Side-chain replacements in a minibinder against creatinine amidohydrolase

The target is bacterial creatinine amidohydrolase: MLLGEVTMTEFKRLSRRAVLIVPFGTVEAHGTHLPLNTDTLIMREVVKKLVEGRKDLLMAPPIQYGVCTSTAQHPGTIGISTSTLRAIISDIVRNAHSHGIRKIILVSGHGGGLHVSAMKEAAEELVATLDGLRMAAFTIYDVIGKEARDLAETENDSHAGEMETSLMLHLAPRLVNGRSKEEYPSFPRPLVVKDKLKYWPGAVWGNPGKATKEKGERLFNVMVSRLDEVVRAL

The starting binder, and first working design, is: RRISARDARRLLRKYREEIGGILFDIPMDRLDDMEADPSLADDTIERLDSFAEAFGKRNPEFKREYERLANR

Folding the sequences together gives this model.
Amino acid sequence: MLLGEVTMTEFKRLSRRAVLIVPFGTVEAHGTHLPLNTDTLIMREVVKKLVEGRKDLLMAPPIQYGVCTSTAQHPGTIGISTSTLRAIISDIVRNAHSHGIRKIILVSGHGGGLHVSAMKEAAEELVATLDGLRMAAFTIYDVIGKEARDLAETENDSHAGEMETSLMLHLAPRLVNGRSKEEYPSFPRPLVVKDKLKYWPGAVWGNPGKATKEKGERLFNVMVSRLDEVVRAL
Amino acid sequence: RRISARDARRLLRKYREEIGGILFDIPMDRLDDMEADPSLADDTIERLDSFAEAFGKRNPEFKREYERLANR
């Protein structure tokens, strides 16, 4: 069920047993060919499909802003700080818990390291301080498994690459504008560089040219299935 | 009628690679919590039954073995 569409009396009946799923995305540059809301759109559609016809599942409104570091200088990226993300999570979870929610999933379509770390840090604190709370905090890409990764022809496929482009061809083909050129940036680690555009001009990590709608449909179905396994184990 | 914790752990370990690391860890954590707090047993078995149903869609042999062990 969509949380925003239930009444207060419906919520009261569902809250004790329900799993609350909080989807996360970004407003983030995704090459020349994918919209800024790619992460948000994918995660919203995966969770929406999962909760369809399920009274035991409540989908929260997506958190559409996230922590973006490597793309911070690319046009259209509007990131938030890790402290802001942790504060949003804390407020949502504490209030949901005060109304009887005891099972919460924080699931992100964005896989940025500081973004996922901030989600996990907030979850650690909340589980330690709120009685009876069970939480999972992860990016959807951590649970898709080898079968889904093997659909990608691109080795080391990542941001705005084959998999994300394939998903968008399935979910929102009208928002896909051709294909960016393939790109494989090389940051001078362990240096933390200021000028991201010097090392990553195109905001693509992989080969969008390998993307297909058919791969997108298969990846989408795997994402829904694996999220269901998380929900049923939680 | 319900799977034992020992049988559940053995079966989950047998299928660990097919389940996947993160998805394996969640039901194992529930079994660990139940071992530390036996009052969680009914909820834990309900969650394991639900997980076996979902994972069983992509691994029918796991589901058959799970049901056999639950009916022992």
């Amino acid at each position: 069920m969509l949380l925003g569409e239930v009444t207060m009396t419906e919520f009261k009946r569902l809250s004790r047993r329900a799993v609350l799923i909080v989807p996360f995305g970004t407003v983030e540059a995704h090459g020349t060919h994918l919209p800024l809301n790619t992460d948000t759109l994918i995660m919203r559609e995966v969770v929406k499909k999962l909760v369809e016809g399920r009274k035991d599942l409540l989908m929260a409104p997506p958190i559409q802003y996230g922590v973006c570091t490597s793309t911070a200088q690319h046009p259209g990226t509007i990131g938030i700080s890790t402290s802001t993300l942790r504060a949003i999570i804390s407020d949502i979870v504490r209030n949901a818990h005060s109304h009887g929610i005891r099972k919460i999933i924080l699931v992100s379509g964005h896989g940025g390291g500081l973004h996922v770390s901030a989600m996990k840090e907030a979850a650690e604190e909340l589980v330690a301080t709120l009685d009876g709370l069970r939480m999972a905090a992860f990016t959807i890409y951590d649970v898709i498994g080898k079968e889904a990764r093997d659909l990608a022809e691109t080795e080391n496929d990542s941001h705005a690459g084959e998999m994300e482009t394939s998903l968008m061809l399935h979910l929102a083909p009208r928002l896909v504008n051709g294909r960016s050129k393939e790109e494989y940036p090389s940051f001078p680690r362990p240096l933390v560089v200021k000028d991201k555009l010097k090392y990553w001009p195109g905001a693509v990590w992989g080969n969008p040219g390998k993307a297909t709608k058919e791969k997108g449909e298969r990846l989408f179905n795997v994402m829904v299935s694996r999220l269901d396994e998380v929900v049923r184990a939680l | 009628r319900r799977i034992s914790a020992r049988d559940a752990r053995r079966l989950l370990r047998k299928y660990r690679e097919e389940i996947g690391g993160i998805l394996f860890d969640i039901p194992m954590d529930r079994l660990d919590d139940m071992e530390a707090d036996p009052s969680l047993a009914d909820d834990t078995i309900e969650r394991l039954d639900s997980f076996a149903e979902a994972f069983g869609k992509r691994n029918p042999e796991f589901k058959r073995e799970y049901e056999r062990l639950a009916n022992r």

Every statement about binding here traces back to a predicted score for the interface, and the structures too are computed, not measured.

What does Asp33Phe + Phe55Tyr, in the binder's second and third helices, do to the starting design?

Result: Predicted affinity decreases, and the pair is dropped. Binder Asp33 forms a salt bridge with target Arg134, which phenylalanine only grazes, while tyrosine at 55 rests against target Glu229 just as phenylalanine does. The lost bridge is the likelier cause, though neither replacement is tested alone.

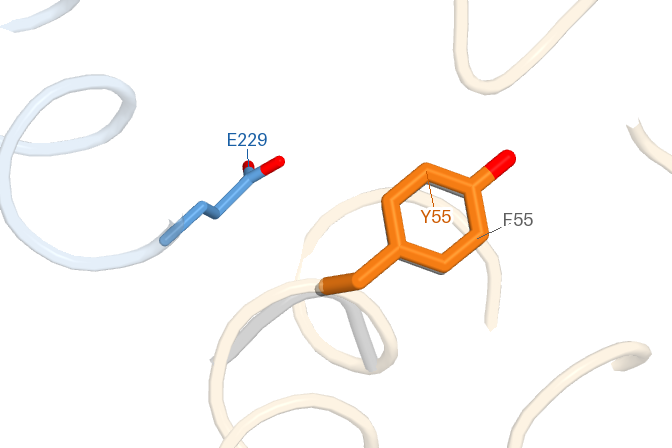
Phe55Tyr beside target Glu229, with the old side chain in gray, the new one in orange and the target in blue. In every panel, a dashed line is a polar contact in that particular model; the description keeps to bonds found in a majority of the models.

How does Leu23Phe + Phe51Ile, in the same two helices, fare?

Result: The variant scores far below the working design and is discarded. Binder Leu23 lies against target Arg226, Glu229 and Val230, and binder Phe51 against target Glu229 and Ala233. Both replacements remain hydrophobic, so shape may be the problem, but the variant cannot be placed reliably on the target and its contacts are unknown.

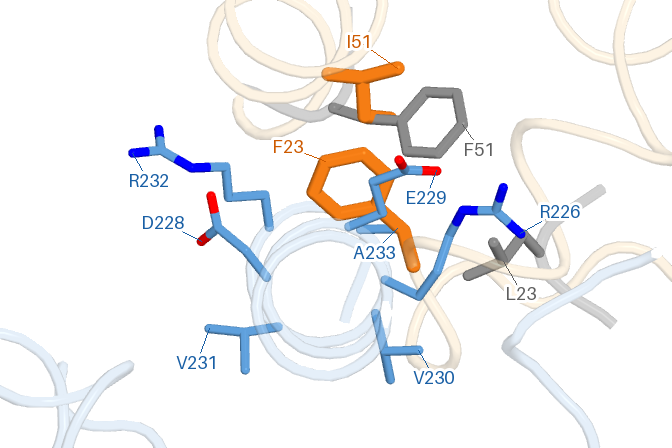
Leu23Phe + Phe51Ile laid onto the earlier design's pose, near target Arg226, Glu229, Val230 and Ala233.

What follows from Ala54Leu in the binder's third helix?

Result: It comes out behind in the prediction, so alanine stays. Leucine keeps alanine's contacts with target Glu229 and Arg232 and also reaches Asp228. However, binder Arg47 loses its hydrogen bond to the target's Arg232 backbone, Ser50 trades its side-chain bond to that arginine for a backbone one, and Phe55 leaves Glu229. The added bulk seems to unsettle its neighbors.

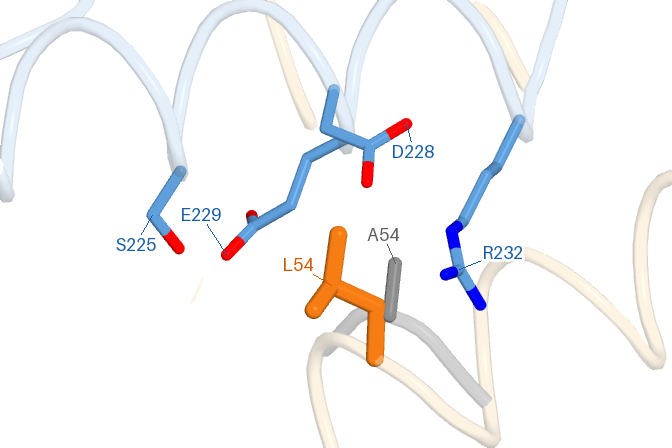
Ala54Leu with target Asp228, Glu229 and Arg232.

What happens when Leu23Arg puts a charge in the second helix?

Result: Predicted affinity falls sharply, and leucine is retained. No dependable binding arrangement emerges. A long, positive side chain plausibly fits poorly beside the target's hydrophobic Val230 and positive Arg226, even with Glu229 nearby.

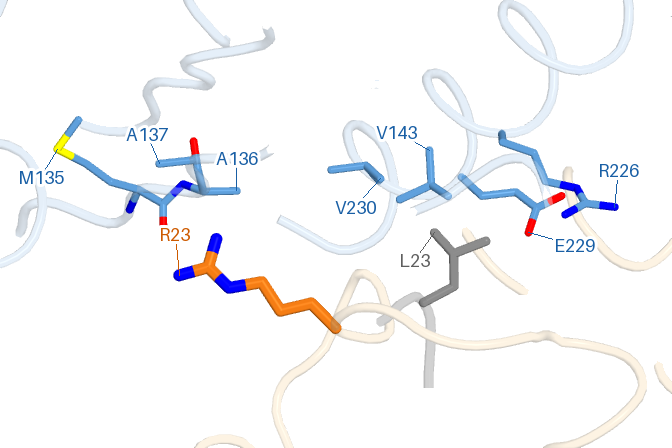
Leu23Arg superimposed on the earlier design's pose, among target Val143, Arg226, Glu229 and Val230.

How does Arg30Leu, also in the second helix, compare with the working design?

Result: It is far inferior by the score and is set aside. Although close to the target's positive Lys103 and Arg134, binder Arg30 lies against Arg134 and hydrogen-bonds to the target backbone at Ala233 and Leu234. Leucine's side chain cannot make such bonds, which may explain why the variant finds no convincing position on the target.

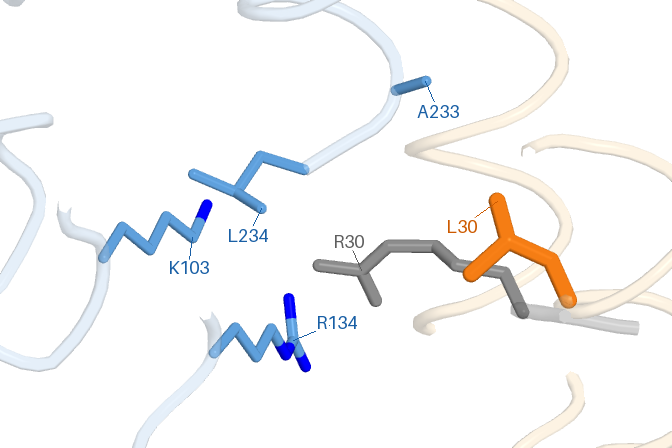
Arg30Leu with target Lys103, Arg134, Ala233 and Leu234.

What is the effect of Glu46Lys, a charge reversal in the third helix?

Result: Predicted affinity is essentially unchanged, and glutamate remains. Its salt bridge with target Arg17 disappears, and lysine finds no lasting partner. That bridge apparently contributes little, as is common for charge pairs exposed to water.

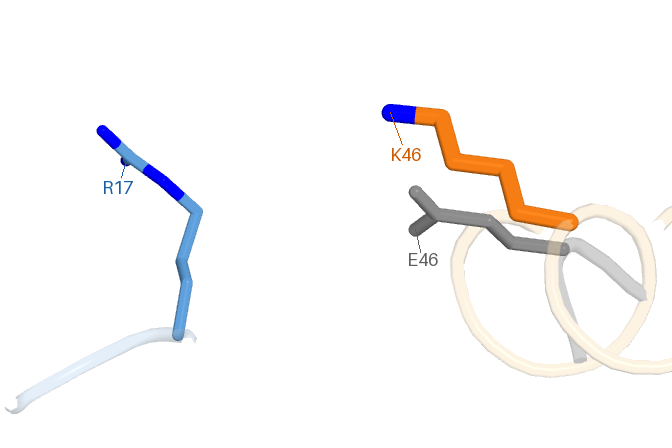
Glu46Lys with target Arg17.

Where does Pro27Leu, in the second helix, leave the design?

Result: Predicted affinity increases, and this variant becomes the working design. Proline only brushes target Ala233, whereas leucine settles against it. That hydrophobic contact, perhaps helped by removing a proline from a helix, seems to outweigh the loss of contacts from binder Ile26 to target Val230 and from binder Ala54 to target Arg232. Binder Lys57 also no longer sits near the like charge of Arg232.

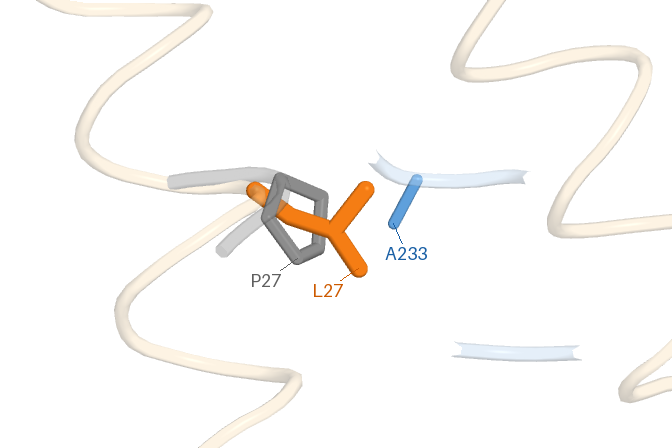
Pro27Leu with target Ala233.

What comes of adding Leu23Ala + Asp43Glu, in the second and third helices?

Result: Predicted affinity rises substantially, and both replacements join Leu27 in the working design. Alanine gives up leucine's packing against target Glu229 and Val230 and only skims Ala233. Glutamate at 43 just reaches target Lys103, where aspartate has no stable contact. Meanwhile binder Ile22 gains target Phe138 and Val230, and binder Ile26 gains target Leu234, although some third-helix packing is lost. A smaller residue at 23 may let the isoleucines seat more closely, but the two replacements' shares cannot be separated.

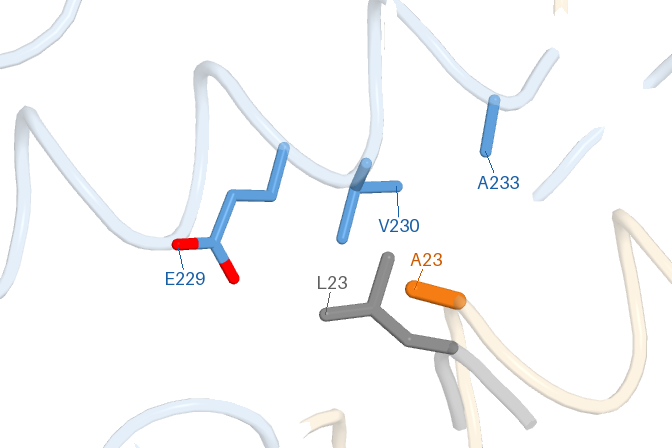
Leu23Ala with target Glu229, Val230 and Ala233.

How does the binder respond to Ile19Glu + Ser50Trp, in its first and third helices?

Result: The pair comes out far behind in the prediction and is not kept. Glutamate loses isoleucine's faint contact with target Arg226 and Glu229. Tryptophan spreads over target Asp228, Glu229 and Arg232 but gives up serine's hydrogen bond to Arg232. Binder Arg47 also loses its bond to the target's Val231 backbone and its packing against Arg232, and binder Glu46 loses its salt bridge. Crowding at 50, a negative charge near Glu229, or both could be responsible.

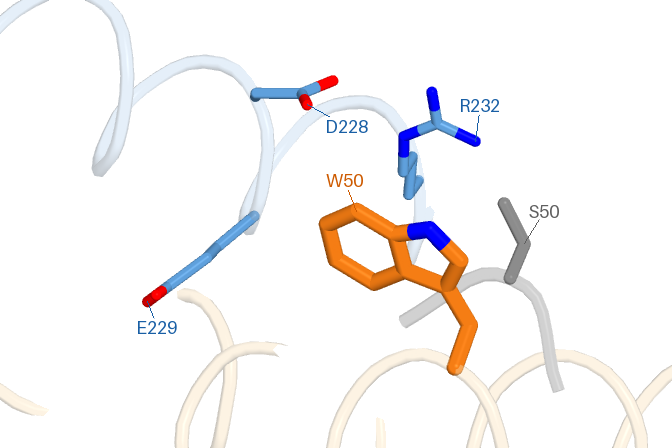
Ser50Trp with target Asp228, Glu229 and Arg232.

What does the aromatic replacement Arg30Tyr do?

Result: It scores below the working design, which keeps its arginine. Tyrosine hydrogen-bonds to target Lys103 and the Leu234 backbone and lies against Arg134 and Leu234, but lacks arginine's bond to the Ala233 backbone. Binder Arg47 and Ser50 also lose hydrogen bonds to target Val231 and Arg232, respectively. Tyrosine appears to be only a partial substitute in this network.

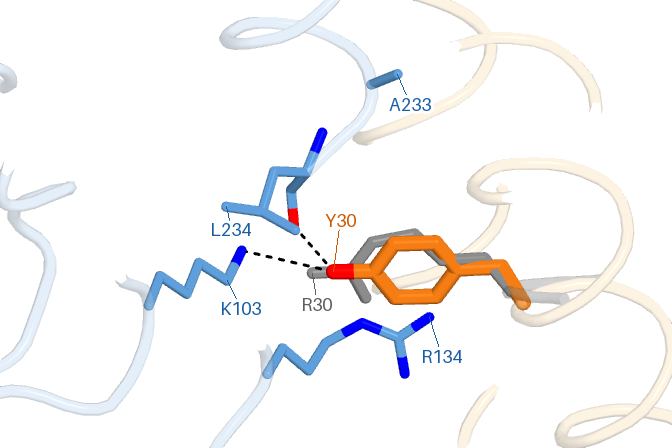
Arg30Tyr with target Lys103, Arg134, Ala233 and Leu234.

How does Ile26Leu, which moves a side-chain branch in the second helix, compare?

Result: The two designs score about level, and isoleucine stays. Either residue packs against target Ala233 and Leu234. Leu26 adds a backbone hydrogen bond to target Arg134, while binder Arg30 loses its bond to Ala233, so small gains and losses may cancel.

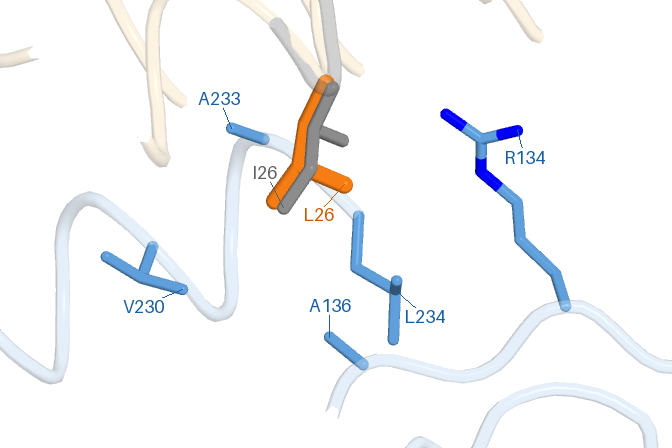
Ile26Leu with target Arg134, Ala233 and Leu234.

What happens with Arg30Trp + Arg47Gln, in the second and third helices?

Result: Predicted affinity falls, so both arginines remain. Tryptophan keeps the hydrogen bonds to the target backbone at Ala233 and Leu234 and rests against Arg134 and Leu234. Glutamine bonds to the target's Arg232 backbone but not to Val231, and its packing shifts from Arg232 to Leu234. Binder Ser50 loses its bond to Arg232 as well. A looser hold around Arg232 is a plausible cause, though neither replacement can be singled out.

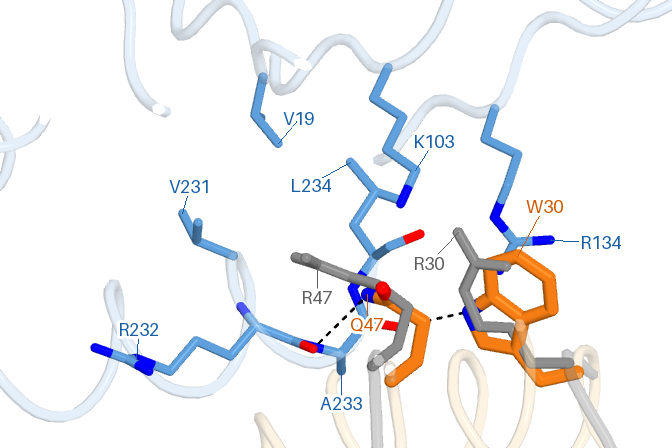
Arg30Trp + Arg47Gln with target Arg134 and Val231 through Leu234.

How does Arg30Glu + Phe51Met, in the same two helices, turn out?

Result: This variant is far inferior by the score and is rejected. Its placement is too uncertain to reveal new contacts. Glutamate might seem suited to target Lys103 and Arg134, but it cannot donate the hydrogen bonds that arginine gives the target backbone. Replacing binder Phe51, which lies against target Glu229, may also contribute.

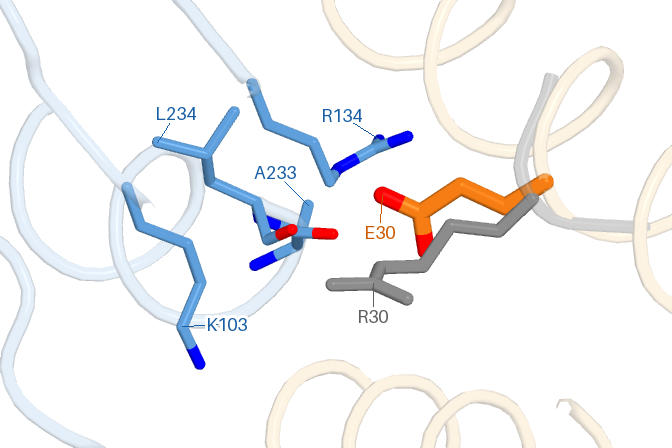
Arg30Glu overlaid on the earlier design's pose, with target Lys103, Arg134, Ala233 and Leu234.

What does Asp29Glu, a longer acid in the second helix, change?

Result: Predicted affinity holds roughly steady, and aspartate is kept. The salt bridge from position 29 to target Arg134 is lost, and glutamate makes no persistent contact, while binder Arg58 gains packing against target Glu229. This bridge appears dispensable.

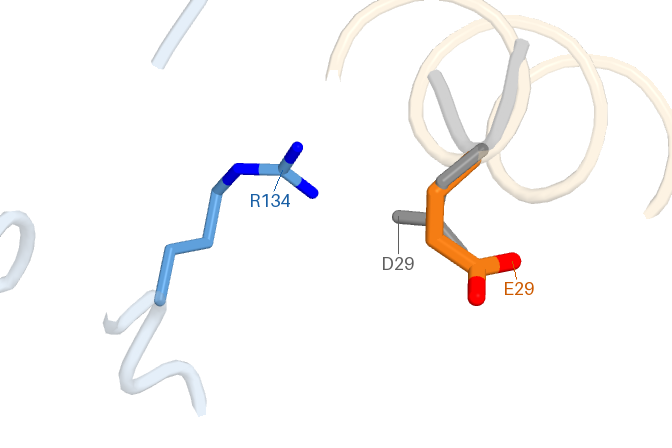
Asp29Glu with target Arg134.

What about Asp29Pro at the same position?

Result: Predicted affinity decreases, and aspartate again stays. The contacts change as with glutamate, except that binder Asp33 also loses its bridge to target Arg134. Proline may distort the helix enough to displace this second acid.

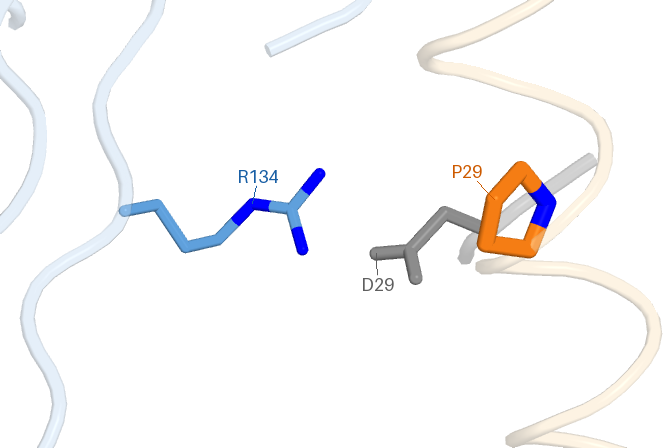
Asp29Pro with target Arg134.

The best design overall carries Leu23Ala + Pro27Leu + Asp43Glu, scores far above the start and has a confidently predicted interface: RRISARDARRLLRKYREEIGGIAFDILMDRLDDMEADPSLADETIERLDSFAEAFGKRNPEFKREYERLANR

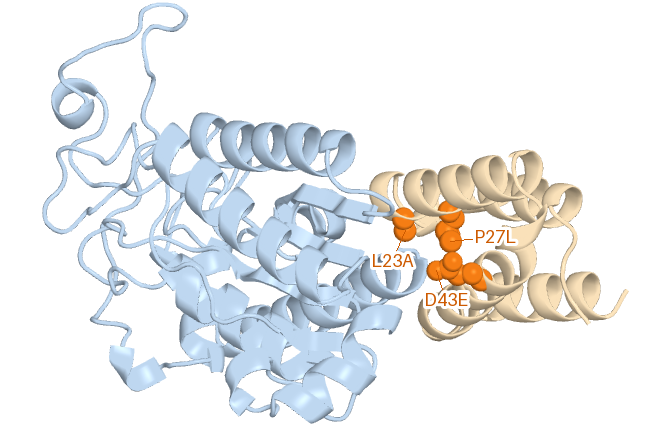
The whole final complex, with the target in pale blue, the binder in pale orange and the side chains that differ from the start as orange spheres.

Against this target, the predictions favor aliphatic side chains along the binder's second helix: Ile22 against target Phe138, Asp142, Val143 and Val230, isoleucine or leucine at 26 against target Ala233 and Leu234, and Leu27 against Ala233. They also favor a small alanine at 23, at least together with Glu43.

The preferred polar contacts run from binder Arg30 and Arg47 to the target backbone between Val231 and Leu234, despite nearby positive charges, from binder Ser50 to target Arg232, and probably from binder Asp33 to target Arg134. The salt bridges from binder positions 29 and 46 each seem optional. Binder Phe51, Ala54 and Phe55 pack around target Glu229, and binder Arg58 pairs with its charge.

The predictions disfavor arginine at 23, proline at 29, leucine at 54 and every variant tried that gives up Arg30. Phenylalanine at 23 or 33, tryptophan at 50 and replacements of Phe51 also warrant caution, although each is seen only alongside another change.